How does an antibody grip a surface where acidic side chains, which prefer water, lie among tryptophans and leucines, which prefer cover? That is the problem posed by barstar from Azoarcus, an inhibitor of the ribonuclease barnase.

The target sequence: MTDPILSAAHNGIHPEGDPLPPPAQCRAAGLSAFTVDLEGCVDKPGLLARLAGTLDFPDWFGHNWDALADCLGDLSWLAAEGYLIVLSRSRQLRSADPSSWETLLEILAEAAELWREHGTPFHVFLTAAEA

The starting antibody Fv: VH: QVQLQESGPGLVAPSQSLSITCTVSGFKLSRYIMNWVRQPPGKGLEWLGMIGLYGHTAYNSALKSRLSISKDNSKSQVFLKMNSLHTDDTARYYCARDDPKKNIYWGQGTTVTVSS VL: DIVLTQSPASLSASVGETVTITCRASGNINNSLAWYQQKQGKSPQLLVYYANKLSDGVPSRFSGSGSGTQYSLKINSLQPDDFGSYYCQHNYRPITFGGGTKLEIK

Predicted starting complex, target first:
């Protein structure tokens, strides 16, 4: 069994600190990769703004959890054979607003399952939180 | 088998409200984005709005003040409401299922005539 | 908002000819463009998505191309069944349709 870690069958949130796939591997798999940099992010409004900016959410984005979930399950404005999202520098958010961090992970996990059902790769990587 | 069927009033007087129901089958409404589109006689397609998996809505900015989209996942129904009708709102109204791979299914549409 | 300008508005061609319909976007839509066919009295049917991918069951004589702001639908060897209207559409902030092209078979 070849384990193409980037296949739709393995969609999900990868363990924190897992190595990021090299850019060439992402391109070969047809994945569009996005890094959501959370440095300085301490709350839900900041988190939603960072996600919207990085993933180019449409103007109708309502800046709430339901709107985030709907955008992540759509992504039609980001034409790709699959998606890879890197969450980096999350330490301040995890410390200041742990409930928003956990809610984000739940939403990402549900998006990964939705995309798996549709046969589209959707992978989330977490870089190590800075001390 | 995916099916979408629109049901509306047919004829409505100006200034009144339009309500159309889209009944779907062959898929879970909770797993797909649903769109409303209309087409005036002899003219092109105009997007009206959408409702996402979790109920978030977005609307055509020119019509936003008059539109409301909702759904009931348990009944497999999506609803379009448009207030303050004009004769220019005469059109065939479609619901359409969209998904991440853009495998779009259109209903047959229902014609609404706005006339006194 | 990104506007789609579709041309020509109408087109007459003979069976067996090759035709091209164009769609120009007022801003980059990153290949998030679809083409629909609509026959008289029927619902629109998807032909092409993501600029160049054929929908299931669409004959290979249809093809989409383009990137950035310029996109085209090409129909090789027109058949009588190709008569109808064609629309481009993007999902890139907000969803918008082109004005349509009516294809009449001579």
């Amino acid at each position: 069994m070849t384990d193409p870690i980037l296949s739709a069958a393995h969609n999900g949130i990868h363990p924190e600190g897992d190595p990021l796939p090299p850019p060439a591997q992402c391109r070969a798999a047809g994945l569009s990769a996005f890094t959501v940099d959370l440095e300085g992010c301490v709350d839900k409004p900041g988190l939603l703004a960072r996600l919207a900016g990085t993933l180019d959410f449409p103007d109708w984005f309502g800046h709430n959890w339901d709107a985030l979930a709907d955008c992540l399950g759509d992504l039609s404005w980001l034409a790709a054979e699959g998606y890879l999202i890197v969450l980096s520098r999350s330490r301040q958010l995890r410390s200041a607003d742990p409930s928003s961090w956990e809610t984000l992970l739940e939403i990402l996990a549900e998006a990964a399952e939705l995309w798996r059902e549709h046969g589209t790769p959707f992978h989330v990587f977490l870089t190590a939180a800075e001390a | 088998q995916v099916q979408l069927q629109e049901s509306g009033p047919g004829l409505v007087a100006p200034s009144q409200s339009l309500s159309i129901t889209c009944t779907v089958s062959g898929f879970k409404l909770s797993r797909y984005i649903m769109n409303w589109v209309r087409q005036p006689p002899g003219k092109g397609l105009e997007w009206l709005g959408m409702i996402g998996l979790y109920g978030h809505t977005a609307y055509n900015s020119a019509l936003k003040s008059r539109l409301s989209i909702s759904k009931d996942n348990s009944k497999s129904q999506v609803f379009l409401k448009m207030n303050s009708l004009h004769t220019d709102d005469t059109a065939r109204y479609y619901c359409a299922r969209d998904d991440p791979k853009k495998n779009i299914y259109w209903g047959q549409g229902t014609t609404v005539t706005v006339s006194s | 908002d990104i506007v789609l300008t579709q041309s020509p508005a109408s087109l007459s061609a003979s069976v067996g000819e090759t035709v091209t319909i164009t769609c120009r976007a007022s801003g980059n839509i990153n290949n998030s463009l679809a083409w629909y066919q609509q026959k008289q009295g029927k619902s629109p049917q998807l032909l092409v998505y993501y600029a160049n991918k054929l929908s299931d069951g669409v004959p290979s004589r249809f093809s989409g191309s383009g990137s950035g702001t310029q996109y085209s639908l090409k129909i090789n060897s027109l058949q009588p069944d190709d008569f109808g209207s064609y629309y481009c559409q993007h999902n890139y902030r907000p969803i918008t349709f082109g004005g349509g092209t009516k294809l009449e078979i001579k």

All structures and outcomes here are computed, with prediction standing in for an assay. Numbering is sequential along each chain. Antibody residues are marked heavy or light, and unmarked ones are barstar's. Each design alters the working design, the best so far, and only improvements carry forward.

## Design 1: heavy 33 and 58

What does heavy p.Ile33Asn/p.Ala58Tyr do? Predicted affinity decreases sharply. The isoleucine rests against Asp74 and the alanine against Trp60, but the altered antibody cannot be placed reliably. Lost hydrophobic contact or crowding by tyrosine could be responsible.

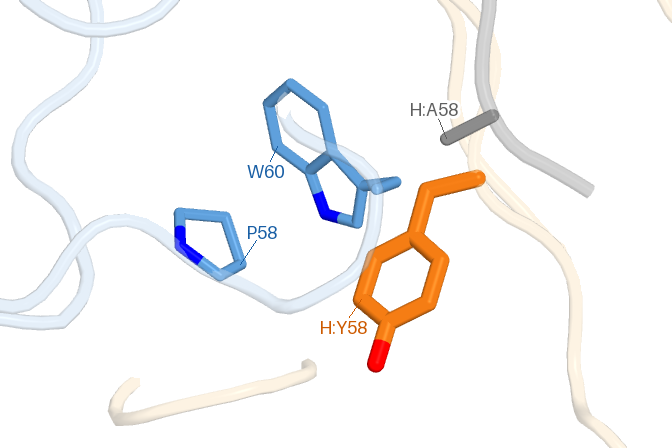
Heavy p.Ala58Tyr near Pro58 and Trp60, with the old side chain gray, the new one orange and target residues blue. Dashes in these pictures mark polar contacts in a single prediction; a bond that most other predictions lack is treated as absent in the text.

## Design 2: heavy 53 and light 93

How does heavy p.Leu53Ile/light p.Arg93Glu fare? It is predicted to be very harmful, leaving no dependable binding arrangement. The arginine forms a salt bridge with Asp56, which glutamate would probably repel, though reshaping the leucine against Leu114 may also cost something.

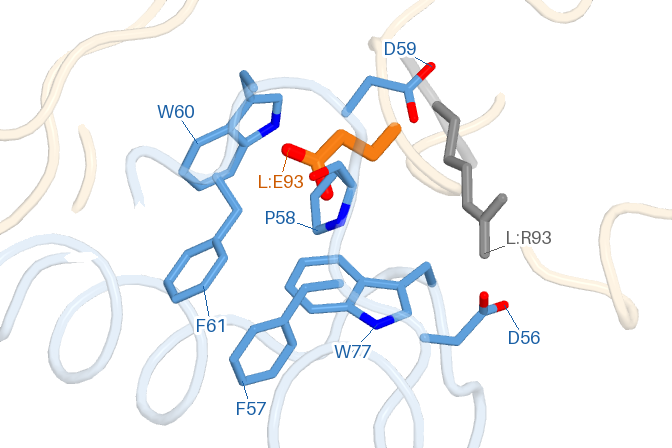
Light p.Arg93Glu laid onto the earlier design's pose, near Asp56, Pro58 and Trp77.

## Design 3: light 93

What if the charge stays positive, with light p.Arg93Lys? Predicted affinity holds steady. Lysine preserves the Asp56 salt bridge and Pro58 contact and hydrogen-bonds to the Asp56 backbone, so either cation seems to serve. The working design keeps arginine.

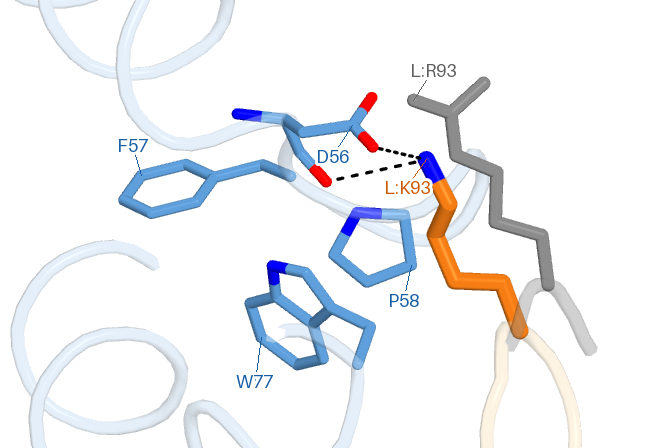
Light p.Arg93Lys beside Asp56 and Pro58.

## Design 4: heavy 32 and 58

Where does heavy p.Tyr32Phe/p.Ala58Lys lead? To a large decrease in predicted affinity. The original residues touch His118 and Trp60, respectively, and the new contacts are uncertain. Two pairs that enlarge heavy Ala58 have now suffered, which suggests, without proving, limited room beside Trp60.

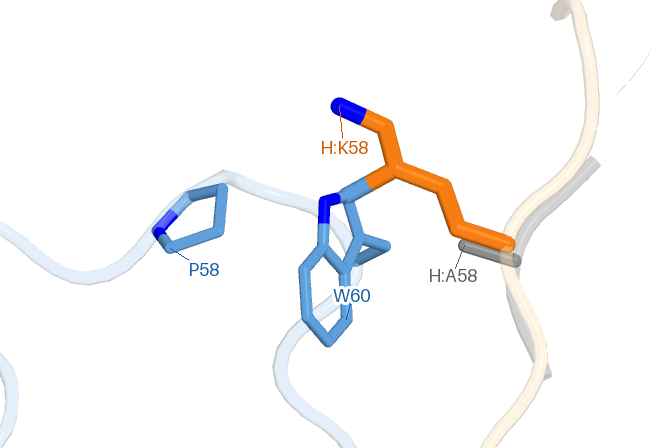
Heavy p.Ala58Lys near Pro58 and Trp60.

## Design 5: light 32

What happens with light p.Ser32Asp? This single change is predicted to be very harmful, and no trustworthy complex emerges. Serine hydrogen-bonds to the Ser76 backbone. Aspartate lacks its donor hydroxyl and brings negative charge toward an acidic surface, either of which might explain the loss.

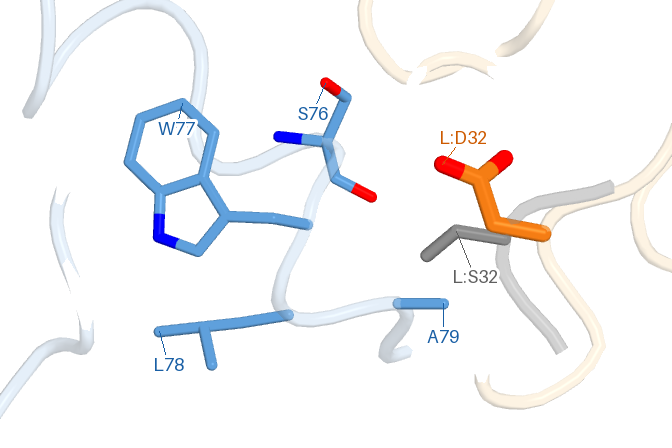
Light p.Ser32Asp beside Ser76, Trp77 and Ala79.

## Design 6: heavy 52 and 100

What should we expect from heavy p.Gly52Leu/p.Pro100Lys? Predicted affinity increases greatly, and this becomes the working design. In CDR-H2, glycine only grazes Asp70, whereas leucine lies against Trp60, Asp70 and Asp74, plausibly filling a gap. In CDR-H3, lysine retains proline's contacts with Trp115 and His118, reaches Leu114 and hydrogen-bonds to the Gly73 backbone.

Other residues adjust: heavy His56 gains a hydrogen bond to Asp70, while heavy Arg31 releases Glu110 and Leu114. Neither change can be credited alone.

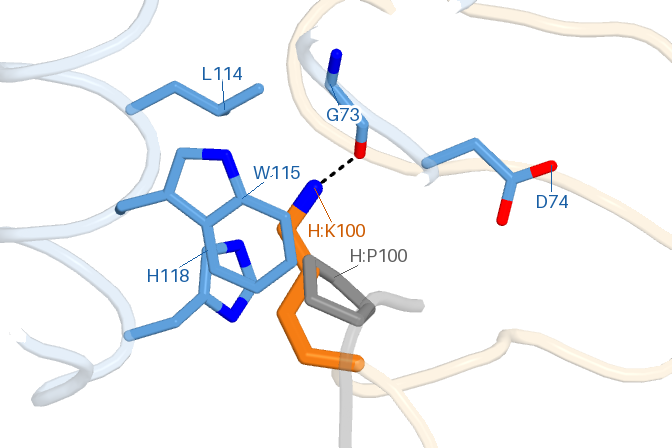
Heavy p.Pro100Lys among Gly73, Leu114, Trp115 and His118.

## Design 7: heavy 31 and 53

How about heavy p.Arg31Tyr/p.Leu53Ile? Predicted affinity decreases. Tyrosine trades arginine's Glu117 salt bridge for contact with Leu114. Isoleucine keeps leucine's contacts, but neighbouring heavy Tyr54 leaves Asp66. The cost could lie in the missing charge pair or in a nudged loop.

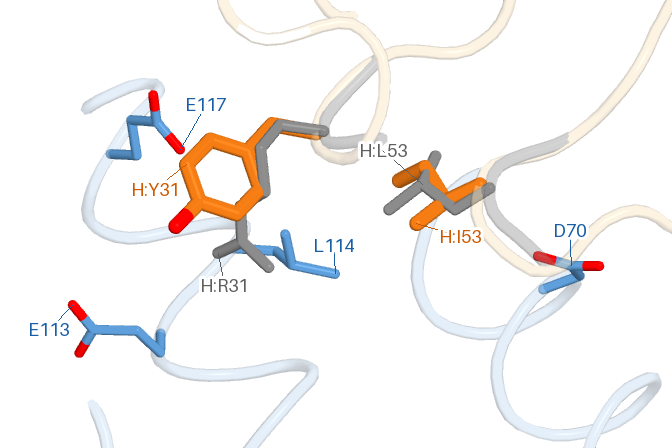
Heavy p.Arg31Tyr/p.Leu53Ile near Asp70, Leu114 and Glu117.

## Design 8: light 91 and 93

What comes of light p.Asn91Ser/p.Arg93Lys? The pair is predicted to be helpful and joins the working design. Where asparagine simply touches Ser76, serine makes a backbone hydrogen bond. Lysine keeps the Asp56 salt bridge and meets Trp77, giving up a bond to the Phe57 backbone, and heavy Arg31 regains Glu110. Since lysine alone was neutral, serine is the likelier contributor, although the background has since changed.

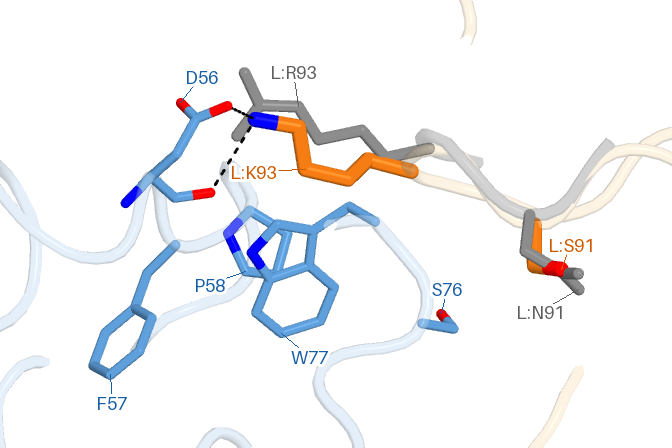
Light p.Asn91Ser/p.Arg93Lys near Asp56, Ser76 and Trp77.

## Design 9: heavy 56

What does a smaller side chain do, in heavy p.His56Ser? Predicted affinity increases, and the change is kept. Serine gives up histidine's contacts with Asp66 and Ala67 but still touches Trp60 and hydrogen-bonds to Asp70. Heavy Gly55 adds a backbone bond to Asp70, suggesting that the loop settles more closely around this acid.

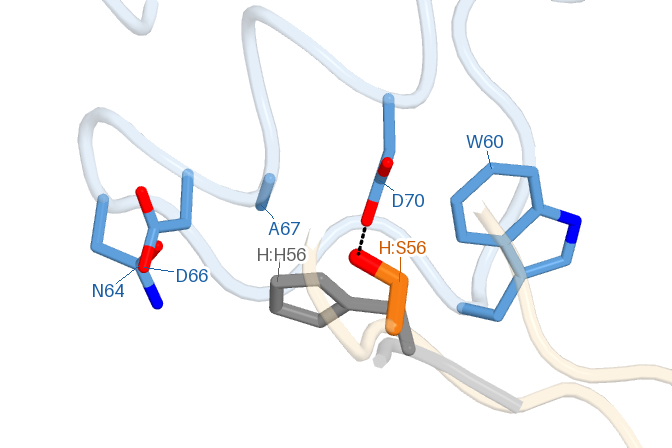
Heavy p.His56Ser among Trp60, Asp66, Ala67 and Asp70.

## Design 10: heavy 100 and light 93

What if two lysines go, in heavy p.Lys100Leu/light p.Lys93Ser? The pair is predicted to be harmless, with no gain. Leucine still meets Trp115 and His118 but loses Gly73 and Leu114, and serine abandons the Asp56 salt bridge. The contacts do not explain why this costs so little.

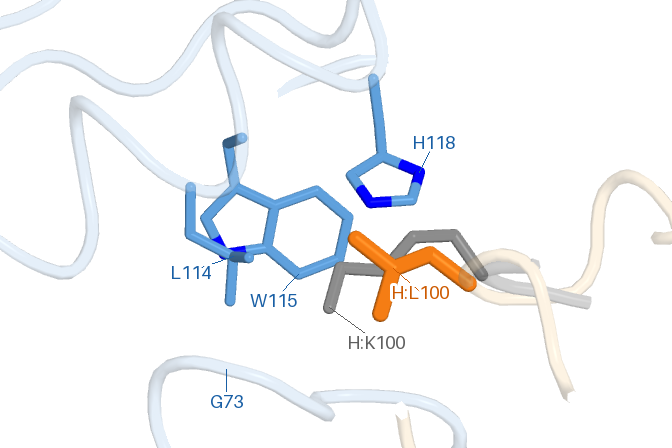
Heavy p.Lys100Leu near Gly73, Trp115 and His118.

## Design 11: heavy 33 and light 32

How does the interface take heavy p.Ile33Tyr/light p.Ser32Asn? Predicted affinity decreases. Tyrosine touches Asp74 as isoleucine does. Asparagine contacts Ala79 instead of bonding to Ser76, and light Ser91 loses its Ser76 bond too. Those lost bonds are a plausible cause, though tyrosine's bulk may contribute.

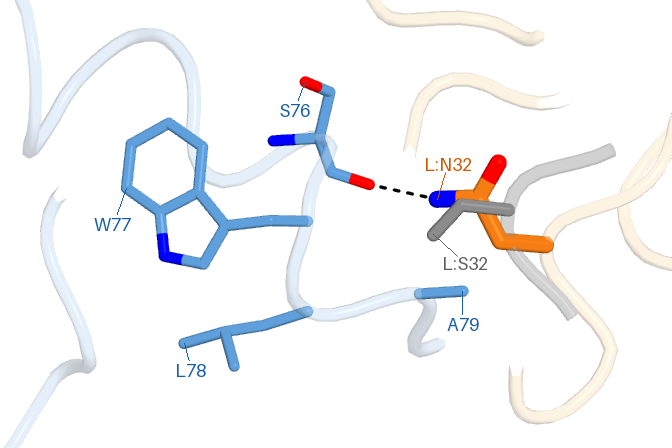
Light p.Ser32Asn beside Ser76 and Ala79.

## Design 12: light 50

What does light p.Tyr50Arg bring? Essentially no change in predicted affinity. Tyrosine touches Ala79, while arginine also bonds to the Ala80 backbone and pairs with Glu81. Perhaps the cost of stripping water from those charges cancels the added attraction.

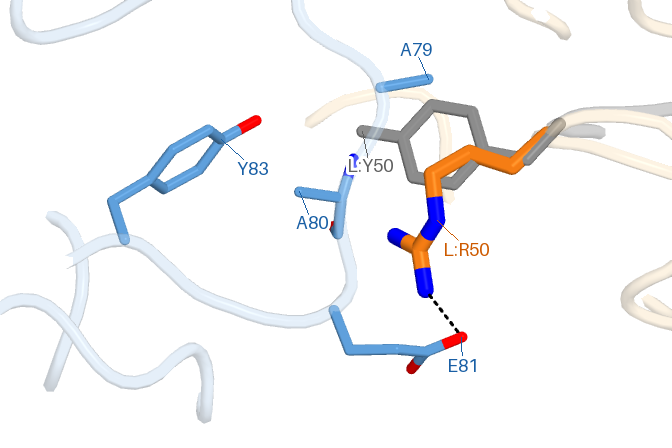
Light p.Tyr50Arg near Ala79, Ala80 and Glu81.

## Design 13: light 94

Does backbone freedom matter, as in light p.Pro94Gly? The change is predicted to be neutral. Neither residue consistently touches barstar, and adjacent light Lys93 merely exchanges a hydrogen bond to the Asp56 backbone for packing against that residue.

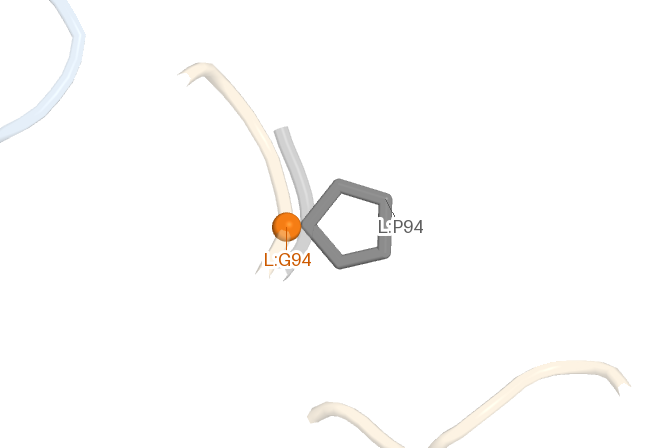
Light p.Pro94Gly, with no target residue close enough to draw.

## Design 14: heavy 50 and 53

What follows from adding two positive charges, with heavy p.Met50Arg/p.Leu53Lys? The pair is predicted to be harmful. Arginine bridges to Asp74 but forfeits methionine's contact with Trp60. Lysine retains leucine's contacts, while heavy Lys100 leaves Leu114 and heavy Lys101 leaves Ser76. Complementary charge apparently cannot repay the lost packing.

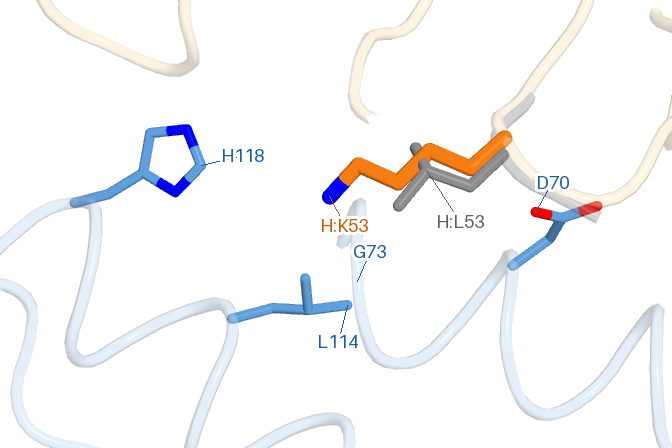
Heavy p.Leu53Lys near Asp70 and Leu114.

## Design 15: heavy 31 and 54

And heavy p.Arg31Leu/p.Tyr54Glu? Predicted affinity decreases steeply. Leucine hardly reaches the target, and the Glu117 salt bridge disappears. Where tyrosine covers Asp66, Ala69 and Asp70, glutamate puts a negative charge near Asp66. Lost attraction and new repulsion may well combine.

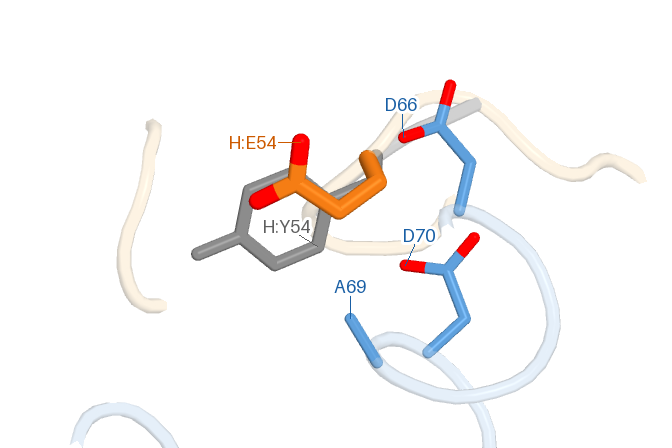
Heavy p.Tyr54Glu beside Asp66, Ala69 and Asp70.

## Design 16: heavy 57

What does heavy p.Thr57Asn do in the same loop? Predicted affinity stays about level. Both residues only brush Trp60, so there is probably little to gain or lose.

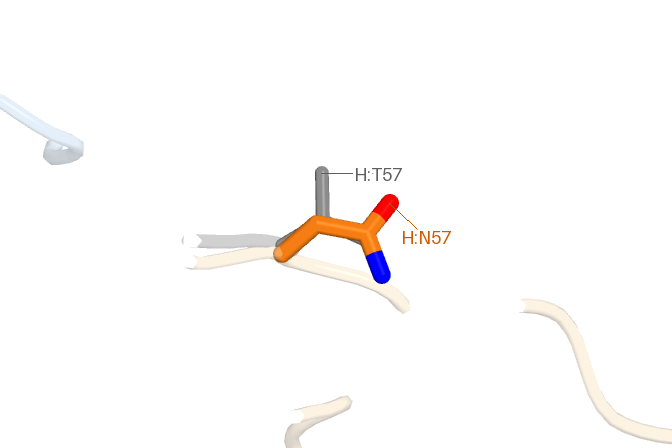
Heavy p.Thr57Asn, with no target residue within drawing range.

## Design 17: heavy 100 and light 92

How does heavy p.Lys100Ser/light p.Tyr92Phe turn out? It is predicted to be harmless, but no improvement. Serine keeps only His118 among lysine's partners, now with a hydrogen bond. Phenylalanine stays against Trp77 without tyrosine's bond to Asp56, suggesting that the hydroxyl is dispensable.

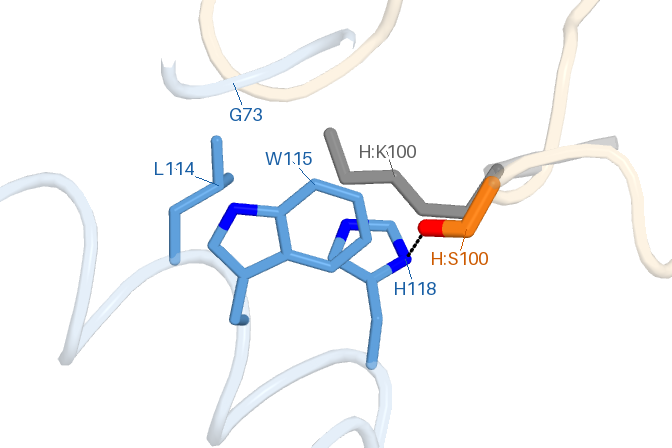
Heavy p.Lys100Ser near Leu114, Trp115 and His118.

## What barstar asks of a binder

The best overall is design 9, with predicted affinity far above the start and a confidently modelled interface. It carries heavy p.Gly52Leu/p.His56Ser/p.Pro100Lys and light p.Asn91Ser/p.Arg93Lys.

Its sequence: VH: QVQLQESGPGLVAPSQSLSITCTVSGFKLSRYIMNWVRQPPGKGLEWLGMILLYGSTAYNSALKSRLSISKDNSKSQVFLKMNSLHTDDTARYYCARDDKKKNIYWGQGTTVTVSS VL: DIVLTQSPASLSASVGETVTITCRASGNINNSLAWYQQKQGKSPQLLVYYANKLSDGVPSRFSGSGSGTQYSLKINSLQPDDFGSYYCQHSYKPITFGGGTKLEIK

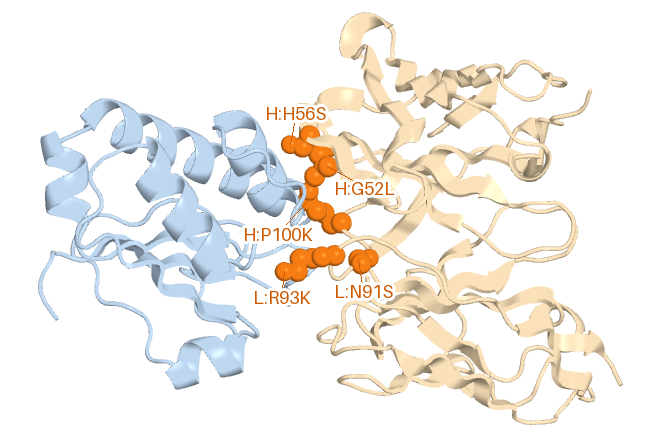
The whole final complex, with barstar pale blue, the antibody pale orange and side chains that differ from the start as orange spheres.

The predictions favor a CDR-H2 loop that surrounds Asp70 with backbone hydrogen bonds from heavy 53 to 56, with a small serine at heavy 56. Around it, they favor hydrophobic cover: heavy Met50, Leu52 and Ala58 on Trp60, heavy Ile33 on Asp74, heavy Leu53 on Leu114 and heavy Tyr54 on Ala69. Serines at light 32 and 91 bond to Ser76, and heavy Arg31 pairs with Glu117. Many of these preferences rest on paired changes and remain tentative.

Heavy 100 and light 50, 92 and 93 are more forgiving than their contacts suggest. The predictions argue against acids at light 32 and probably at light 93 and heavy 54, and apparently against bulk at heavy 58. Even on this acidic surface, they give no support to adding positive charge at the expense of close packing.